The binder covers a mostly helical surface, with adjoining loops, on a RelE/ParE family toxin from a type II toxin-antitoxin system of Roseburia inulinivorans. The binder is a 116-residue nanobody, and numbering runs sequentially along each chain rather than by an antibody scheme. Every structure and every effect on binding described here comes from computation, not experiment.

Target sequence: MFKIIFYEDKNGKCELQRYLIELKRKADNGNKNARINLNKIVAYIDMLEEMGTRIGEPITKHLYGEIWELRPQGNRILYAYYENDTFILLHHFKKKTRKTPKRELEKAVNNLQDYRERMEK

Starting nanobody: QVQLQESGGGLVQAGGSLRLSCVASGRTGGIKFMVWFRQAPGKERKFVAAIHGDVTIYAESVKGRFTISRDNAKNTVHLQMNSLKPEDTAVYYCHSADGRVDQQYWGKGTQVTVSS

Predicted starting complex, target first:
Amino acid sequence: MFKIIFYEDKNGKCELQRYLIELKRKADNGNKNARINLNKIVAYIDMLEEMGTRIGEPITKHLYGEIWELRPQGNRILYAYYENDTFILLHHFKKKTRKTPKRELEKAVNNLQDYRERMEK
Amino acid sequence: QVQLQESGGGLVQAGGSLRLSCVASGRTGGIKFMVWFRQAPGKERKFVAAIHGDVTIYAESVKGRFTISRDNAKNTVHLQMNSLKPEDTAVYYCHSADGRVDQQYWGKGTQVTVSS
Repeated sequence: MFKIIFYEDKNGKCELQRYLIELKRKADNGNKNARINLNKIVAYIDMLEEMGTRIGEPITKHLYGEIWELRPQGNRILYAYYENDTFILLHHFKKKTRKTPKRELEKAVNNLQDYRERMEK
Repeated sequence: QVQLQESGGGLVQAGGSLRLSCVASGRTGGIKFMVWFRQAPGKERKFVAAIHGDVTIYAESVKGRFTISRDNAKNTVHLQMNSLKPEDTAVYYCHSADGRVDQQYWGKGTQVTVSS
């Protein structure tokens, strides 16, 4: 069983958490697509927490270097392993193409570097 | 101790159907989710389907043909396999994870063989 951390920037903002809160608000107000989307994202995060990367495709996939990808339908969550059985959820984006754009990967790499620098202090 | 037991495998003609079951025993609480994997001879174990609450997830190769379902009263998960193809031939394993137990559990597997 792994620990899941949501990356927060230097100002304490977590875009993934904000997105999930908005999905929950819409779902609680009767939006069926928001409920389906929310439930899938939660299930994928829970599977990562319980099984790590061994669950494999189509749930998760290695991308480049330390960066992995959770693949809930319509969404992508870029994450990395960080010591002591911990995964850090670094960046979320809505899927537009089959391949992950370089820009999204670069954001995840930069967020991982930011996290490491702040934790080393 | 938690034990998983798969059943329902067998030999079937292409286009046929089988229903696999995975029964968990030794638990005092519900299974958080269950995953079916399969392993063909000489190949790595591959994801087939998962059920987590009301969420079901399928490998692309089985989507539309296989259906995963859960019976919480019997602590059992089923995999209904329709329109079977020779490439579905494998040992099918259920796997369980439980947030209260550190060890992951695997069943013994059940052989599914689909002839042409």

At the start, the binder's Phe33 (CDR1) lies against target Met47 and Glu50. In CDR2, Ala50, His52, Val55 and Ile57 cover the target helix from Asn39 to Met47. Framework Phe37 and Phe47 meet a hydrophobic patch formed by target Met51, Ile55, Pro58 and Ile59. In CDR3, His95 touches target Met51, and Ala97 touches target Glu50. Each step mutates the baseline, the best design so far.

## Step 1: D102K

Grafting D102K onto the starting design improves its predicted grip on the target. In CDR3, Asp102 has no lasting contact, and Lys102 only grazes target Met1. So light a touch explains little, but a positive charge may suit the acidic neighborhood of target Glu49 and Glu50. The mutation joins the baseline.

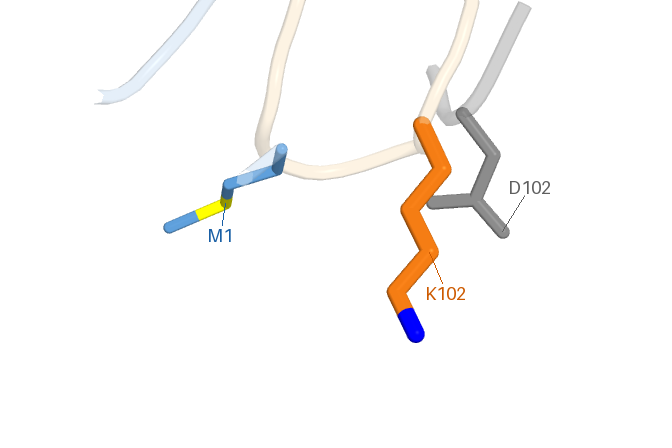
D102K beside target Met1, with the old side chain gray, the new one orange and the target blue. The close-ups each come from a single predicted structure, whose polar contacts are dashed; the discussion ignores those that don't recur across predictions.

## Step 2: F33Y and A97Y

The F33Y and A97Y variant is predicted to bind better. At CDR1 position 33, tyrosine keeps the ring against target Met47 and Glu50, gives up Met51 and adds a hydrogen bond to Glu50. In CDR3, Tyr97 retains alanine's contact with target Glu50 and also reaches Met1.

Binder His95 shifts from target Met51 to a hydrogen bond with Glu50, binder Gln104 gains target Met1, and binder Val55 leaves target Ala43. Surrounding a carboxylate with donors plausibly helps, though neither mutation can take sole credit. Both are carried forward.

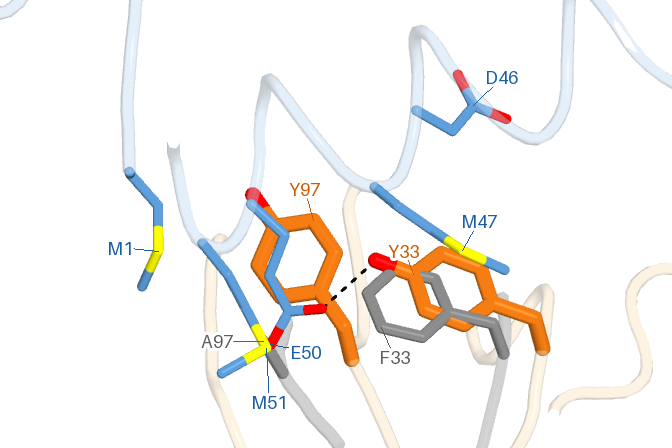
F33Y and A97Y with target Met1, Asp46, Met47, Glu50 and Met51.

## Step 3: Y33D and H52Y

The predicted consequence of Y33D with H52Y is greatly weakened binding. In the baseline, Tyr33 engages target Met47 and Glu50, while CDR2 His52 touches target Ala43 and hydrogen-bonds to Asp46. The variant cannot be placed reliably, so its contacts are unknown. Aspartate may be repelled by the target's acids, and tyrosine may crowd the helix. The baseline stays.

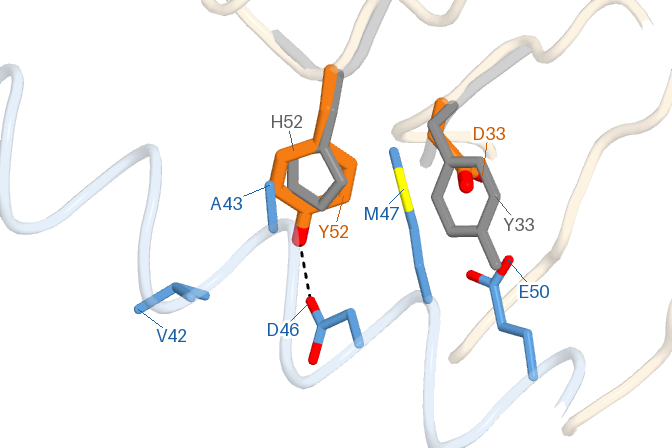
Y33D and H52Y with target Ala43, Asp46, Met47 and Glu50.

## Step 4: Y33F and Q103E

Adding Y33F and Q103E to the baseline sharply loosens its modelled grip. Binder Phe33 rests against target Met47, Glu50 and Met51 but has no hydroxyl to bond with Glu50. CDR3 position 103 makes no stable contact as either residue. The missing bond is a likely cost, though extra negative charge could also act at a distance. Neither mutation is kept.

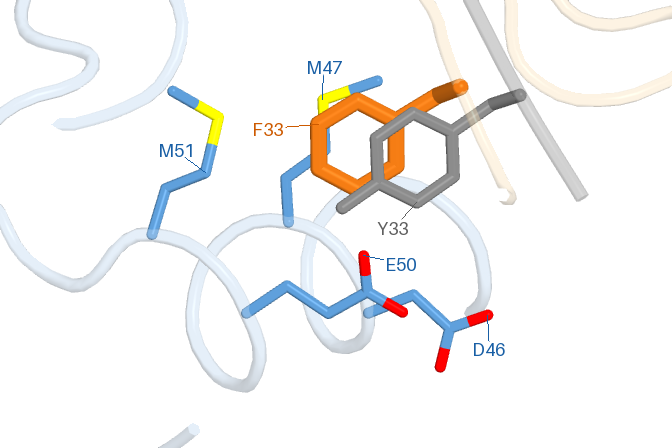
Y33F with target Asp46, Met47, Glu50 and Met51.

## Step 5: H95W and Q104T

The H95W and Q104T variant is expected to be far less able to bind. Both original CDR3 residues hydrogen-bond to target Glu50. Bulky Trp95 lies against target Met51 instead, and the shorter Thr104 loses hold of both Glu50 and Met1. The new hydrophobic contact apparently cannot replace the polar ones, and the pair is dropped.

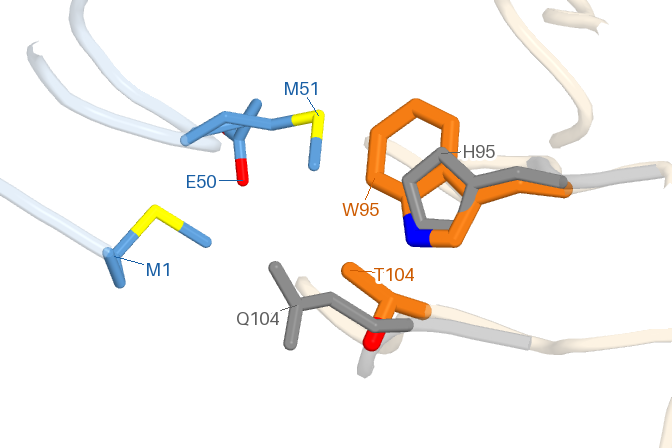
H95W and Q104T with target Met1, Glu50 and Met51.

## Step 6: V101T

The computed result of V101T is roughly preserved binding. Neither valine nor the similarly sized threonine makes steady contact from this CDR3 position, which probably explains the tolerance. A salt bridge appears between binder Lys102 and target Glu49 without evident benefit. The baseline keeps Val101.

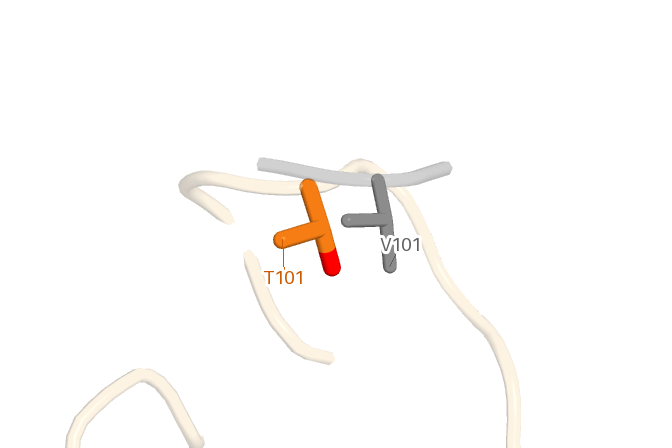
V101T, with no target residue near enough to draw.

## Step 7: Y33G and A50V

Introducing Y33G and A50V greatly loosens the predicted grip. Glycine gives up binder Tyr33's hold on target Met47 and Glu50, while CDR2 Val50 simply touches Met47 as alanine does. Binder Gln104 also loses its hydrogen bond to target Glu50. A slightly larger side chain at position 50 seems unable to make up for a missing ring. Both mutations are set aside.

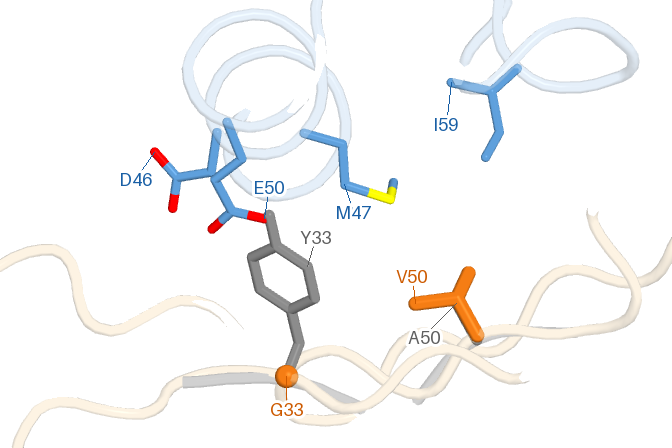
Y33G and A50V with target Asp46, Met47, Glu50 and Ile59.

## Step 8: Y33H

Y33H is predicted to leave the nanobody much less able to bind. His33 still hydrogen-bonds to target Glu50, but its smaller ring no longer fits closely against Met47 and Glu50. Binder Lys32 loses a salt bridge to target Asp46, and binder Gln104 its bond to Glu50. This lone mutation suggests that a hydrogen bond from position 33 is insufficient without the packing. Tyr33 stays.

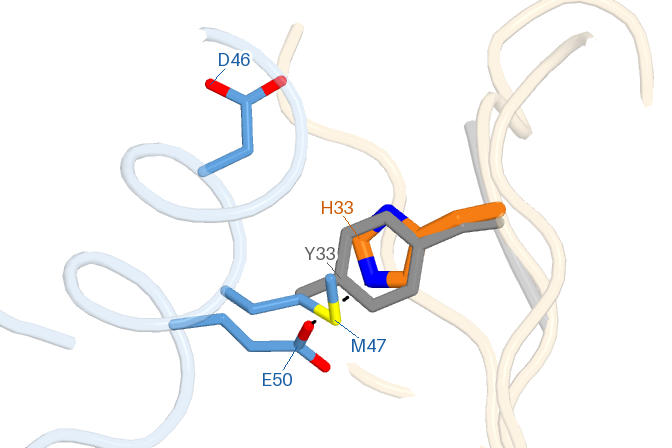
Y33H with target Asp46, Met47 and Glu50.

## Step 9: Y33F and Y97F

The modelled consequence of Y33F with Y97F is much weaker binding. Both binder rings keep their partners, Phe33 against target Met47 and Glu50, and Phe97 against target Met1 and Glu50. The hydroxyls disappear, and with them the bond from position 33 to Glu50. Packing alone thus seems insufficient too. Together with step 4, this points to the Tyr33 hydroxyl, although neither step isolates it. The baseline retains both tyrosines.

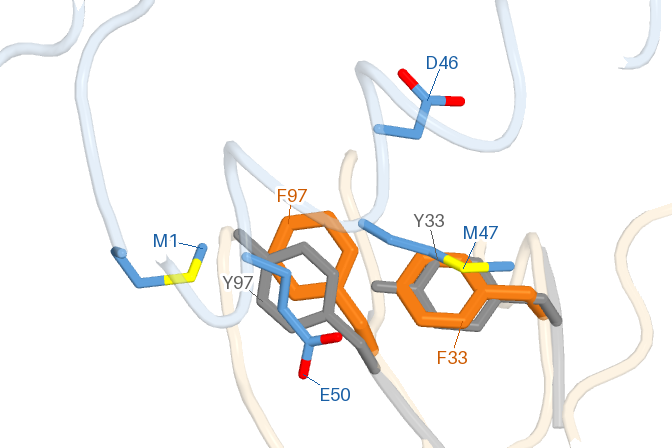
Y33F and Y97F with target Met1, Asp46, Met47 and Glu50.

## Step 10: A50D and Y58F

Grafting A50D and Y58F onto the baseline severely loosens its computed grip. In CDR2, Ala50 sits against target Met47, and Tyr58 just brushes target Pro58. No trustworthy arrangement emerges for the variant, so its contacts offer no explanation. One reasonable guess is that burying a charged aspartate against methionine is costly. The pair is discarded.

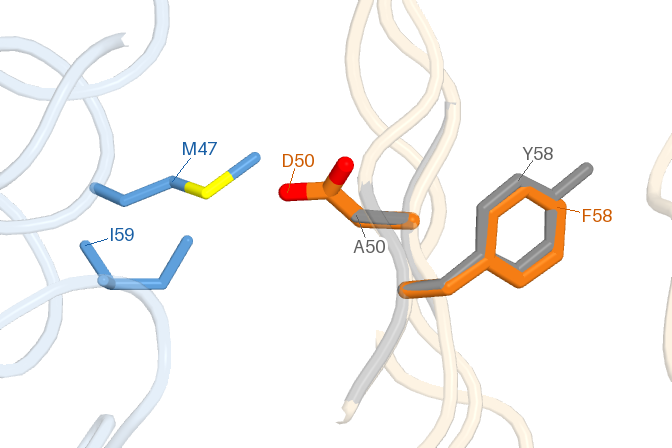
A50D and Y58F laid onto the earlier design's pose, with target Met47 and Ile59.

## Step 11: Y58F and Q104M

The Y58F and Q104M variant is expected to bind less well. Binder Phe58 brushes target Pro58 just as tyrosine does. Binder Met104 stays against target Glu50 but loses glutamine's hydrogen bond to it and the contact with target Met1. That makes the missing amide the likelier cause. Neither mutation is carried forward.

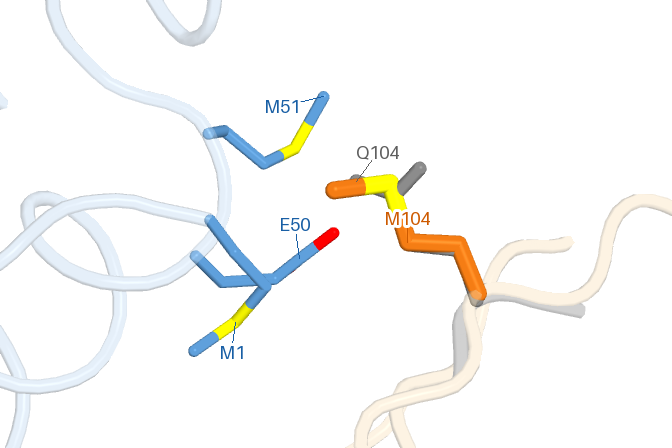
Q104M with target Met1, Glu50 and Met51.

## Step 12: Y97A and K102P

The predicted effect of Y97A with K102P is greatly weakened binding. Binder Ala97 keeps target Glu50 but falls short of Met1, and binder Pro102 lacks lysine's charge and faint contact with target Glu49. Binder Tyr33 and His95 also stop hydrogen-bonding to Glu50, hinting that the mutated residues help organize their neighbors. Proline could additionally distort CDR3. The baseline is unchanged.

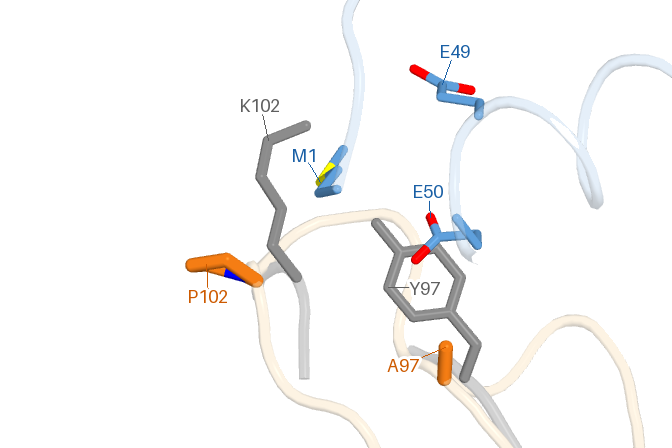
Y97A and K102P with target Met1, Glu49 and Glu50.

## Step 13: Y33L and V55N

Putting Y33L and V55N into the baseline sharply loosens its modelled grip. Binder Leu33 holds target Met47 but not Glu50, and CDR2 Asn55 keeps target Lys40 but not Asn39. Both framework phenylalanines lose target Ile55. Binder Tyr97 and Lys102 form new polar links to target Glu49, which apparently cannot offset these losses. The mutations are left behind.

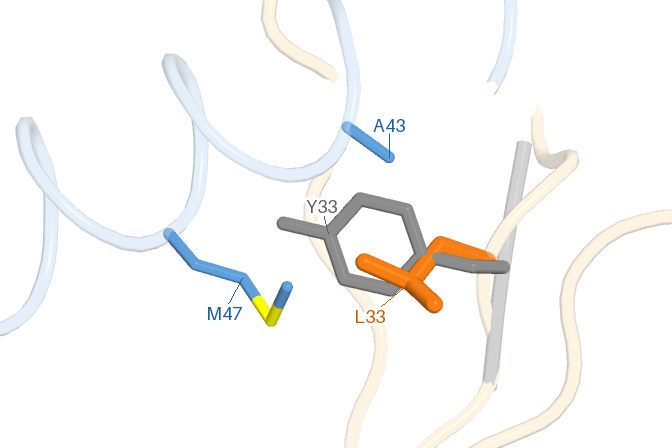
Y33L with target Ala43 and Met47, the old binder laid onto the new pose.

## Step 14: D54S

D54S is predicted to leave the nanobody about as able to bind as before. CDR2 Asp54 has no persistent partner in this baseline, and serine only skims target Asn39. The position seems peripheral enough to accept either side chain. Asp54 remains.

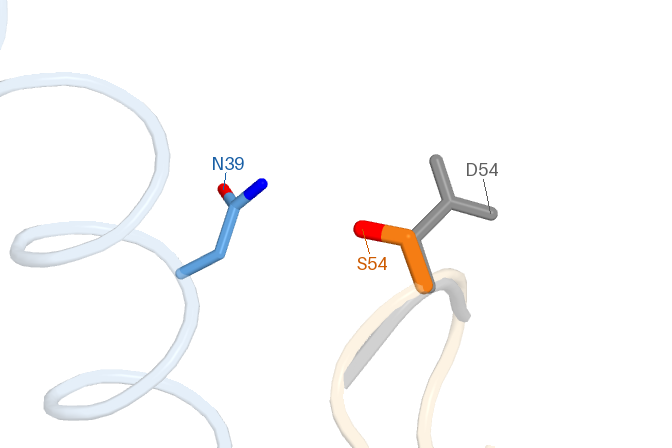
D54S beside target Asn39.

## Step 15: Y97A and K102G

The computed consequence of Y97A with K102G is far weaker binding. Binder Ala97 again misses target Met1, which Gly102 merely grazes. Binder Tyr33 and His95 again lose their hydrogen bonds to target Glu50, and a new backbone bond to it from binder Gly99 does not compensate. The resemblance to step 12 argues against proline alone being at fault there, but both variants remove tyrosine and lysine together. The baseline stands.

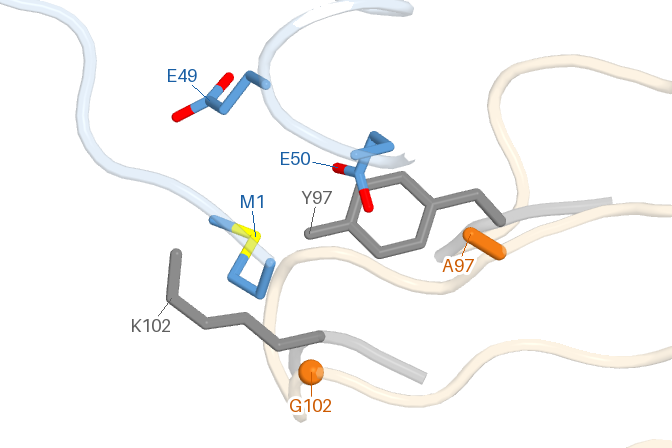
Y97A and K102G with target Met1, Glu49 and Glu50.

## Step 16: Y97R

Grafting Y97R onto the baseline greatly loosens its predicted grip. Binder Arg97 touches target Glu50 without forming a salt bridge and loses target Met1. The hydrogen bond from binder Tyr33 to Glu50 disappears, as does the bridge from binder Lys32 to target Asp46. This suggests that the ring at position 97 supports the surrounding contacts in a way that a complementary charge does not. Tyr97 is retained.

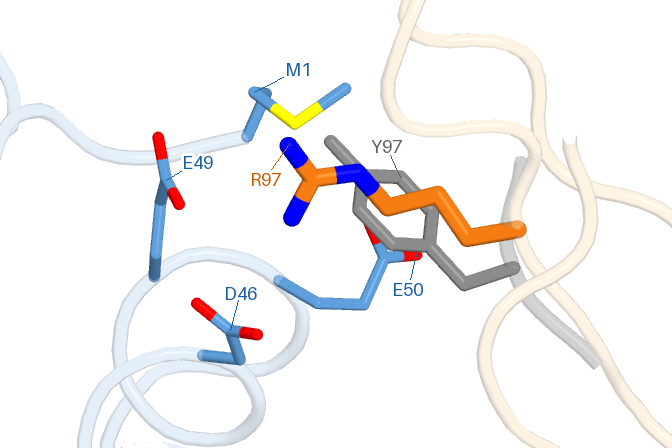
Y97R with target Met1, Asp46, Glu49 and Glu50.

## Step 17: M34T and V55I

The M34T and V55I variant is expected to be better able to bind. CDR1 position 34 has no stable target contact before or after, and binder Ile55 meets target Asn39 and Lys40 just as valine does. Binder Asp54 gains a salt bridge to target Arg35. Isoleucine may fill its space better, or threonine may subtly shift the loops, but the contacts do not separate these possibilities. Both mutations are kept.

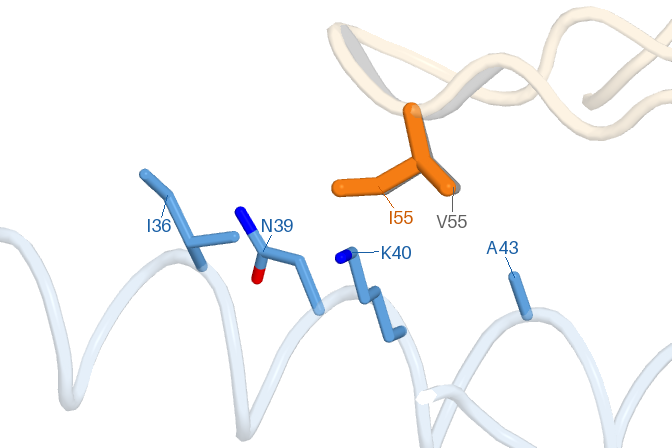
V55I with target Ile36, Asn39, Lys40 and Ala43.

## What this target wants

The best design carries F33Y, M34T, V55I, A97Y and D102K, and is predicted to bind far better than the start, with a confidently modelled interface.

Final nanobody: QVQLQESGGGLVQAGGSLRLSCVASGRTGGIKYTVWFRQAPGKERKFVAAIHGDITIYAESVKGRFTISRDNAKNTVHLQMNSLKPEDTAVYYCHSYDGRVKQQYWGKGTQVTVSS

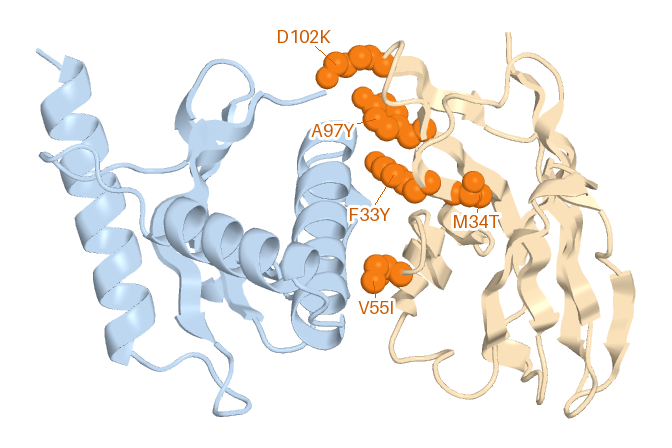
The final complex, with the target pale blue, the binder pale orange and the side chains that differ from the start as orange spheres.

The predictions favor a binder that surrounds target Glu50 with rings and hydrogen-bond donors. Binder position 33 does best with tyrosine, which both covers target Met47 and bonds to Glu50. Position 97 also prefers tyrosine, which reaches target Met1, while His95 and Gln104 supply further donors.

Around this center, the favored design keeps binder Lys32 and His52 paired with target Asp46. Its hydrophobic support comes from framework Phe37, Phe47 and Trp106 over target Met51, Ile55, Pro58 and Ile59, and from binder Ile57 against target Tyr44 and Met47. A branched hydrophobic residue appears to suit binder position 55, and lysine is preferred to aspartate at 102. Binder positions 54 and 101 tolerate the small polar replacements tried, although Asp54 gains its salt bridge only afterward.

The predictions disfavor replacing either tyrosine, at 33 or 97. With less certainty, because those mutations come in pairs, they also argue against replacing His95 or Gln104 and against adding acidic side chains at binder positions 33, 50 or 103.